The target is the SynChlorMet cassette protein ScmC from Ruminococcus, or possibly one domain of it: MPKYLIADFIVEIEPKFDYLKKLCEPFLYEGERSADFSAIPSASYLNSLLSRMVEGSTIDEAEEFATASIFNRKIIHRGAMLVHSSALVFDGKAYLFSADSGVGKSTHTKMWLKRFGSKAHILNDDKPVVKIKNGVPLCCGTPFDGGSGIADNETVPIGAIIFIERSDDNFVTVPDTKEIVQRLYKSTVKFVNKSDGMSLLSNLDNLIRHTKFYVLHCNTDDSAVDVAYNNIIKNCK

The starting binder is a 115-residue nanobody: QLQLVESGGGLVQAGGSMRLSCAASRNVMFLEMGWHRQAPGKQRELVAKILLRNPEYADSVKGRFTISRDNTKNTVYLQMNSLKVEDTAVYYCAAEDVFSDKLYWGQGTQVTVSS

The two are predicted to dock like this:
């Protein structure tokens, strides 16, 4: 059974299709530690999931999503969670840009790459792990890249988590605790049982205590990057 | 639904202390719990609120009041120290379900601070 090192977890994953297999290659674990858990979706679950996905979705895409869902359900009980975001690394810190579907998190981070060139890179463009270690919030790359092709086994301290809102003007606000809870809950892979919900709330409480949060209200002008840089990134150095 | 029952109000001298309690009829873990107050002739105002373990306070009470919660008892507390005459008001417990934005209120408890 193949084992993978993801966010310091040793995970049994058995990729059946080429897409997930390729994404997992950088995470292959050949050491002697036993697996912490398995993230292997059943064939019946994959078929059921595929039937509910957007028309034209592939079994490869279903496998990635299902594997990510099982993985997230396991790690929320271990002090970590997936956050649907584009994780930009700048000056040694990760800045996670999270948005509702269709709002343009990847568009915004691409503008950062254009603006800063080799000073910036994307750690993970879909589902990085967020966790706290010794009071330090960390962002970890995962195989779950949403088709971006970025699957690095890298861990970087978090500078901030930024929620993106569409607006005609570019500006930054600071969310209160209720807004952070609502937005992070929407930005992780959903689960339905009470035990998972309690563990997720514990993770959210821990993140709020150790992480800076912002709302970036922005349009698609290049100036949106300057607003984010001057009001968020410079303050996180 | 959700019922909120305040207790602990009464008369206290300026400089004194008082603790208010609010018992909820069900689990409050996913709720933003808070205290508001309404002095005679004034609008109801936020005093303190707490979501998870993250409290927020009105500027007028910072350093004097402490909000806390006990999820095993479904209860939220307001510890009021260094009380001033201007703290005299009816104090209301409030709860908000952060996923539905539904808001619940208690009946209120009178706090009177005498000089």
């Amino acid at each position: 059974m193949p084992k993978y090192l993801i966010a310091d977890f040793i995970v049994e994953i058995e990729p059946k299709f080429d897409y997930l297999k390729k994404l997992c290659e950088p995470f292959l674990y050949e050491g002697e530690r036993s697996a912490d858990f398995s993230a292997i979706p059943s064939a019946s679950y994959l078929n059921s999931l595929l039937s509910r996905m957007v028309e034209g979705s592939t079994i490869d895409e279903a496998e990635e999503f299902a594997t990510a869902s099982i993985f997230n359900r396991k790690i929320i009980h271990r002090g970590a969670m997936l956050v649907h975001s584009s994780a930009l690394v700048f000056d040694g810190k990760a800045y996670l840009f999270s948005a509702d579907s269709g709002v343009g998190k990847s568009t915004h981070t691409k503008m950062w790459l254009k603006r800063f060139g080799s000073k910036a890179h994307i750690l993970n463009d879909d589902k990085p792990v967020v966790k706290i270690k010794n009071g330090v919030p960390l962002c970890c790359g995962t195989p779950f890249d949403g088709g971006s092709g970025i699957a690095d086994n890298e861990t970087v301290p978090i500078g901030a988590i930024i929620f993106i809102e569409r607006s005609d003007d570019n500006f930054v606000t600071v969310p209160d605790t209720k807004e952070i809870v609502q937005r992070l809950y929407k930005s992780t892979v959903k689960f339905v049982n009470k035990s998972d919900g309690m563990s997720l709330l514990s993770n959210l409480d821990n993140l709020i205590r150790h992480t800076k949060f912002y709302v970036l209200h922005c349009n698609t002008d290049d100036s949106a990057v300057d607003v984010a840089y001057n009001n968020i990134i410079k303050n996180c150095k | 639904q959700l019922q909120l029952v305040e207790s602990g109000g009464g008369l206290v001298q300026a400089g004194g202390s008082m603790r208010l309690s609010c018992a909820a009829s069900r689990n409050v873990m996913f709720l933003e719990m808070g205290w508001h107050r309404q002095a005679p002739g004034k609008q109801r105002e936020l005093v303190a609120k707490i979501l998870l373990r993250n409290p927020e306070y009105a500027d007028s009470v910072k350093g004097r009041f402490t909000i806390s919660r006990d999820n095993t008892k479904n209860t939220v507390y307001l510890q009021m120290n260094s009380l001033k005459v201007e703290d005299t008001a009816v104090y209301y417990c409030a709860a908000e379900d952060v996923f539905s934005d539904k808001l619940y209120w208690g009946q209120g408890t009178q706090v009177t601070v005498s000089s």

The site is mostly helical. The target's Val181, Tyr185, Met198, Leu201, Leu204 and Ile208, with Phe191 from a loop, offer a hydrophobic surface, accompanied by the charged Lys178, Lys194, Asp205 and Arg209. The nanobody begins with its CDR1 loop against Met198 and Leu201, CDR2 reaching from Thr177 to Arg209, and CDR3 over Lys178, Val181 and Tyr185. Numbering runs sequentially along each chain, without an antibody scheme. Every structure and outcome here is a computational prediction, and none comes from an assay.

The first mutant, Arg53Ser + Asn54Phe in CDR2, ranks far higher than the starting design. Arg53 forms a salt bridge with the target's Asp205, but also brings its positive charge close to Arg209. The small, neutral serine hydrogen-bonds to both and adds a backbone hydrogen bond to Asp205. Next door, Asn54 rests only on the target's Thr177, whereas phenylalanine also covers Asp205, Ile208 and Arg209. Less repulsion and broader packing may both contribute. This mutant becomes the incumbent, the design to build on and compare against.

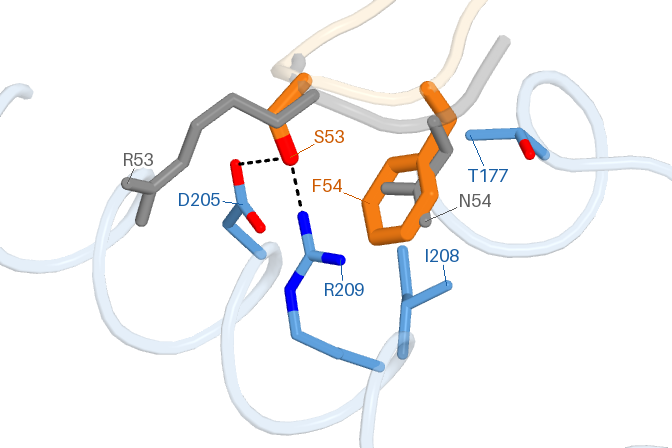
Arg53Ser + Asn54Phe, with old side chains in gray, new ones in orange and the target's Thr177, Asp205, Ile208 and Arg209 in blue. Here and below, any dashes link polar atoms that lie close in one sampled model; only those that persist from model to model count as bonds in the text.

With Met29Phe + Asp101Gly, predicted binding is improved. In CDR1, phenylalanine keeps methionine's contacts with the target's Gly197, Met198 and Leu201 and extends to Lys194, whose long hydrocarbon stem can suit a ring. In CDR3, glycine gives up Asp101's salt bridge to the target's Lys178, but the binder's Glu32 forms one instead, perhaps offsetting the loss. Both substitutions are carried forward.

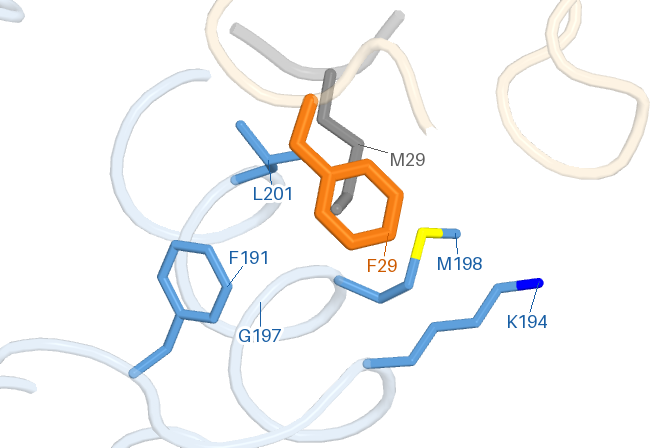
Met29Phe beside the target's Phe191, Lys194, Gly197, Met198 and Leu201.

Leu52Phe + Phe54Gly underperforms badly in silico. The incumbent's Leu52 nestles among the target's Val181, Leu201, Leu204 and Asp205. The mutant cannot be placed reliably on the target, so there are no new contacts to read. A ring may be too bulky at 52, while glycine removes all the side-chain packing at 54. Neither is kept.

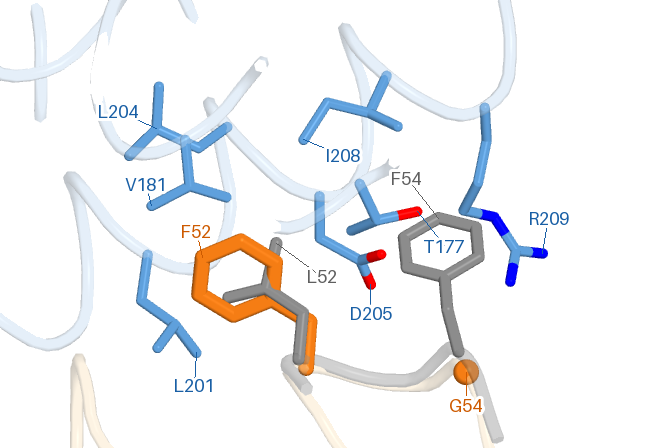
Leu52Phe + Phe54Gly among the target's Thr177, Val181, Leu201, Leu204, Asp205 and Ile208.

The predicted effect of Phe29Trp + Ser53Glu is strongly negative. Here too the binding arrangement is uncertain, so any explanation leans on the incumbent, which stays. Tryptophan may overfill the space Phe29 occupies by the target's Gly197, and glutamate would put a negative charge beside Asp205, one of serine's hydrogen-bond partners.

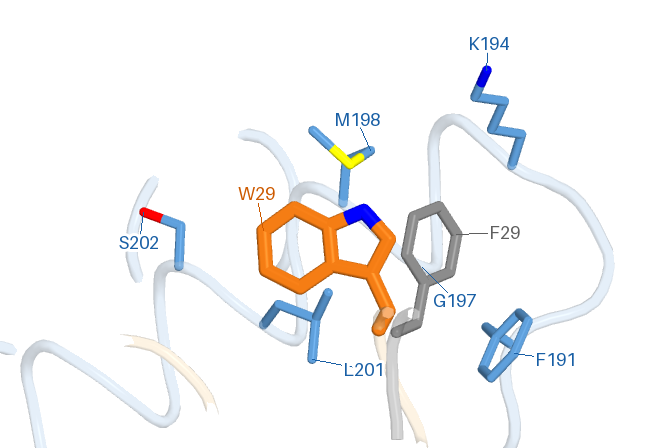
Phe29Trp, laid onto the earlier design's pose, near the target's Phe191, Lys194, Gly197, Met198 and Leu201.

Leu31Phe + Val98Ile outperforms the incumbent in silico. In CDR3, isoleucine preserves valine's packing against the target's Lys178 and Gln182, along with the backbone hydrogen bond to Gln182, and its slightly longer side chain also reaches Val181. That is a plausible source of the gain. Position 31 in CDR1 makes no lasting contact with the target as either residue, though an indirect effect on the loop is possible. Both substitutions join the incumbent.

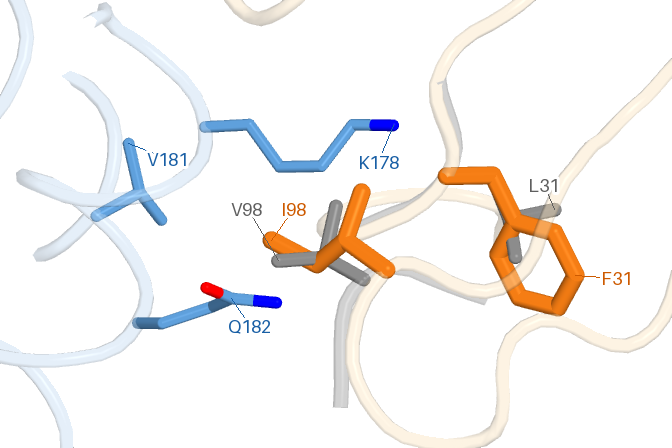
Leu31Phe + Val98Ile with the target's Lys178, Val181 and Gln182.

Leu52Asn + Phe99Ser is expected to hurt a great deal. Asparagine is close to leucine in size but polar, and it only grazes the target's Val181, Leu201, Leu204 and Asp205. In CDR3, serine loses Phe99's hold on Gln182 and Tyr185. Other contacts shift too: the binder's Phe30 picks up Leu200, but both it and Phe29 leave Phe191. Lost hydrophobic packing probably outweighs the new contacts, and the pair is dropped.

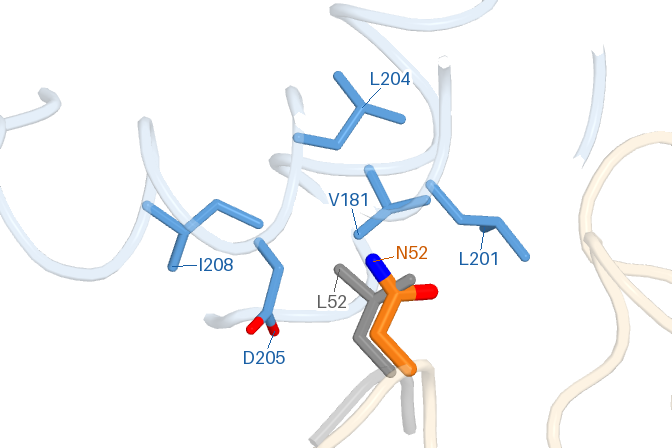
Leu52Asn facing the target's Val181, Leu201, Leu204, Asp205 and Ile208.

Glu32Gln + Ser53Trp ranks far lower than the incumbent. Glutamine has glutamate's shape without its charge, and the salt bridge to the target's Lys178 disappears. Tryptophan lies against Leu201 and Asp205, but forfeits serine's hydrogen bonds to Asp205 and Arg209. The added packing seems a poor exchange for these polar interactions, and the incumbent stands.

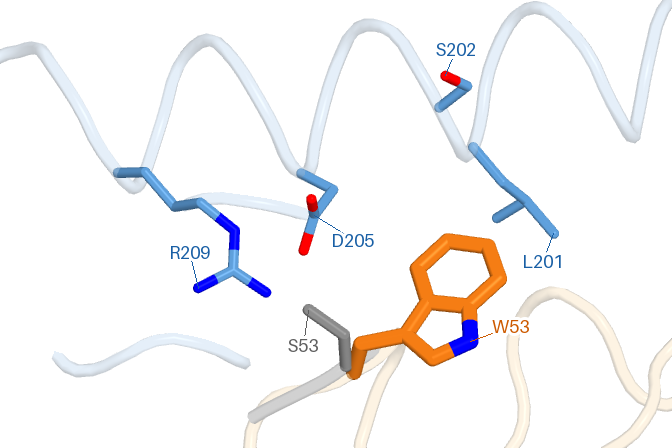
Ser53Trp next to the target's Leu201, Ser202, Asp205 and Arg209.

Ser53Arg + Phe54Asn restores the original CDR2, and predicted binding is sharply reduced. Arginine regains its salt bridge with the target's Asp205, along with its awkward closeness to Arg209. Asparagine offers a hydrogen bond to Thr177 in place of the ring's broad packing, and the binder's Phe29 slips off Leu201. The reversal is discarded, and it suggests that the Ser53 and Phe54 pair still matters after the changes in the other loops.

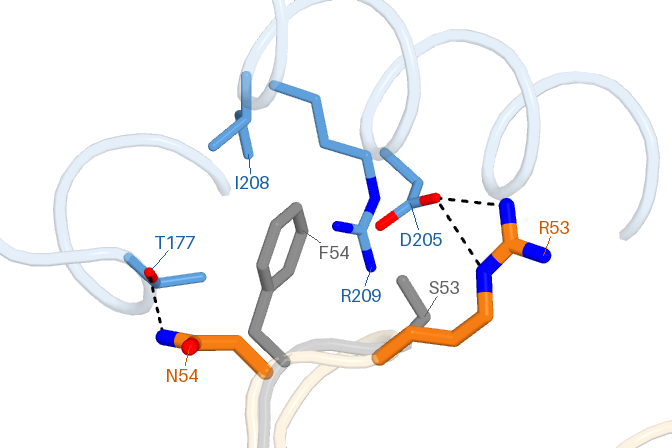
Ser53Arg + Phe54Asn beside the target's Thr177, Asp205, Ile208 and Arg209.

For Phe29Met + Ser53Arg, the predicted effect is heavily negative. The incumbent's Phe29 touches the target's Phe191, Lys194, Gly197, Met198 and Leu201, while methionine misses Phe191 and Met198. Arginine again pairs with Asp205 at the price of approaching Arg209, and the binder's Phe30 loses Val181 and Leu204. Keeping Phe54 is evidently not enough to rescue this combination, which is set aside.

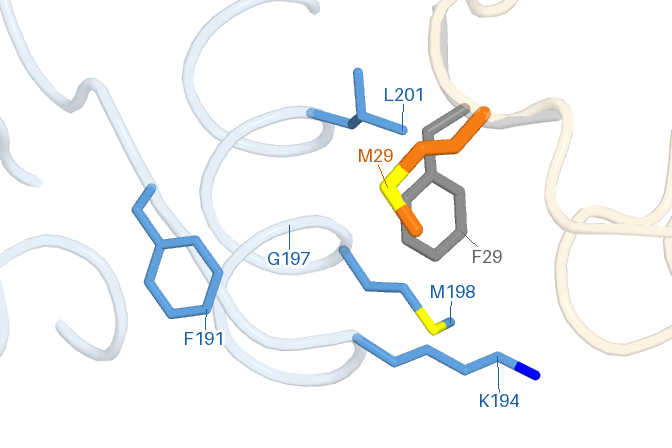
Phe29Met with the target's Phe191, Lys194, Gly197, Met198 and Leu201.

Phe30His + Leu51Phe underperforms by a wide margin in silico. In the incumbent, Phe30 of CDR1 sits amid the target's Val181, Tyr185, Phe191, Leu201 and Leu204. The more polar histidine merely brushes Leu201. In CDR2, Phe51 adds Val181 to leucine's contacts with Thr177 and Lys178, but the binder's Leu52 loses that same valine, and Phe29 loses Phe191 and Lys194. Poorer coverage of the hydrophobic surface is the likely cost, and neither change is retained.

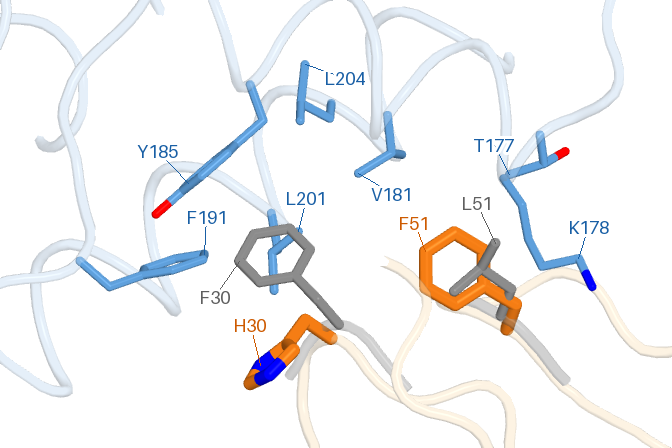
Phe30His + Leu51Phe among the target's Thr177, Lys178, Val181, Tyr185, Phe191, Leu201 and Leu204.

Ser53Arg + Phe54Thr ranks much lower, leaving the incumbent in place. Arginine makes a salt bridge to the target's Asp205 and a backbone hydrogen bond to Arg209, yet the two positive charges remain close. Threonine hardly reaches Thr177 and replaces none of the ring's other packing, while the binder's Phe29 parts from Phe191. A salt bridge has to be judged together with the charges around it.

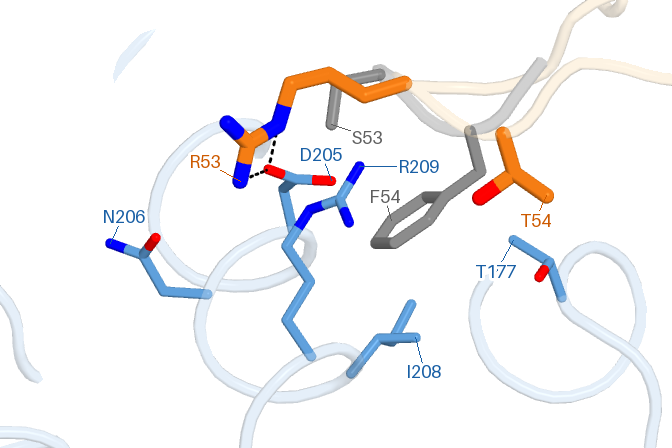
Ser53Arg + Phe54Thr near the target's Thr177, Asp205, Asn206, Ile208 and Arg209.

With Phe29Tyr + Ser53Glu, predicted binding is greatly reduced. Tyrosine adds only a hydroxyl, but it loses the target's Phe191 and Gly197 while keeping Lys194, Met198 and Leu201. Glutamate makes a backbone hydrogen bond to Arg209 without forming a salt bridge, and rests against the similarly charged Asp205. With an acid and a base both nearby, position 53 may be uncomfortable for either charge. The mutant is not adopted.

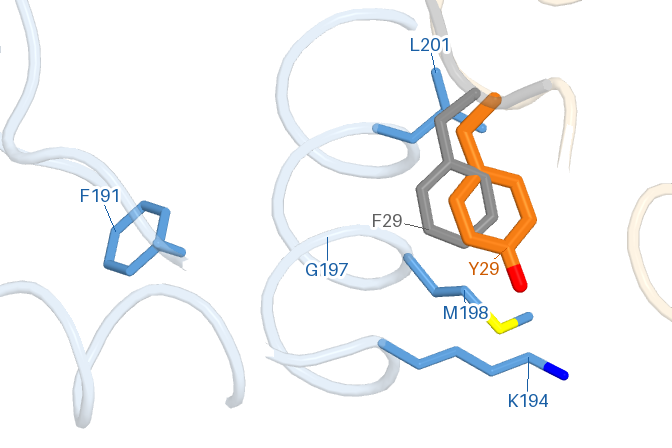
Phe29Tyr alongside the target's Phe191, Lys194, Gly197, Met198 and Leu201.

Phe30Tyr + Leu52Tyr is expected to hurt severely. No trustworthy placement emerges, so the mutant's contacts cannot explain the result. In the incumbent, which is retained, both positions lean on the target's Val181, Leu201 and Leu204. Two tyrosines might crowd this shared patch and bury hydroxyls with no partners.

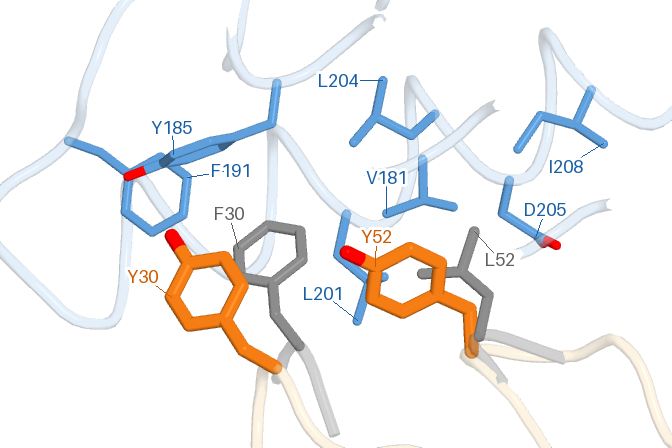
Phe30Tyr + Leu52Tyr with the target's Val181, Tyr185, Phe191, Leu201, Leu204 and Asp205.

Phe54Ser + Phe99Ser ranks far below the incumbent. Ser54 keeps only a faint contact with the target's Thr177, and Ser99 engages neither Gln182 nor Tyr185. The binder's Phe30 trades Val181 for Leu200, Leu51 picks up Val181, and Phe29 loses Phe191. Similar shifts accompany the earlier Phe99Ser mutant, suggesting that this ring helps position the other loops. These substitutions are dropped as well.

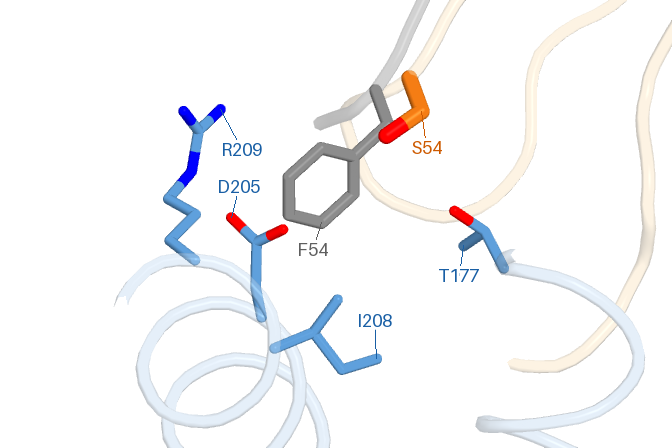
Phe54Ser facing the target's Thr177, Asp205, Ile208 and Arg209.

The best design overall carries Met29Phe + Leu31Phe + Arg53Ser + Asn54Phe + Val98Ile + Asp101Gly. It ranks far higher than the start, and its interface is predicted with confidence.

Its sequence is: QLQLVESGGGLVQAGGSMRLSCAASRNVFFFEMGWHRQAPGKQRELVAKILLSFPEYADSVKGRFTISRDNTKNTVYLQMNSLKVEDTAVYYCAAEDIFSGKLYWGQGTQVTVSS

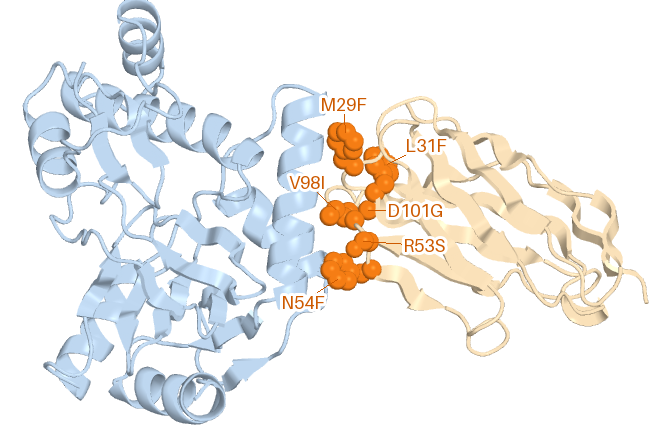
The whole final complex, with the target in pale blue, the binder in pale orange and the side chains that differ from the start as orange spheres.

What does this target want from a binder? Every mutant changes two positions, so the lessons for single residues are inferences. The predictions favor well-fitted nonpolar side chains across its hydrophobic surface: the binder's Phe29 by Phe191 and Met198, Phe30 and Leu52 on Val181, Leu201 and Leu204, Phe54 spanning Thr177 and Ile208, and Ile98 and Phe99 along Val181, Gln182 and Tyr185. Among the charged residues, they favor a small, neutral hydrogen-bonding serine at 53 for the target's Asp205 and Arg209, and acidic partners for Lys178, supplied here by Glu32 and Glu96.

The predictions argue against charge or bulk at 53, small or polar replacements for the rings at 54 and 99, and a polar or aromatic residue at 52. Aromatic rings do not appear interchangeable either: at 29 and 30, the favored design keeps plain phenylalanine, and mutants carrying a larger or more polar ring there all rank far lower.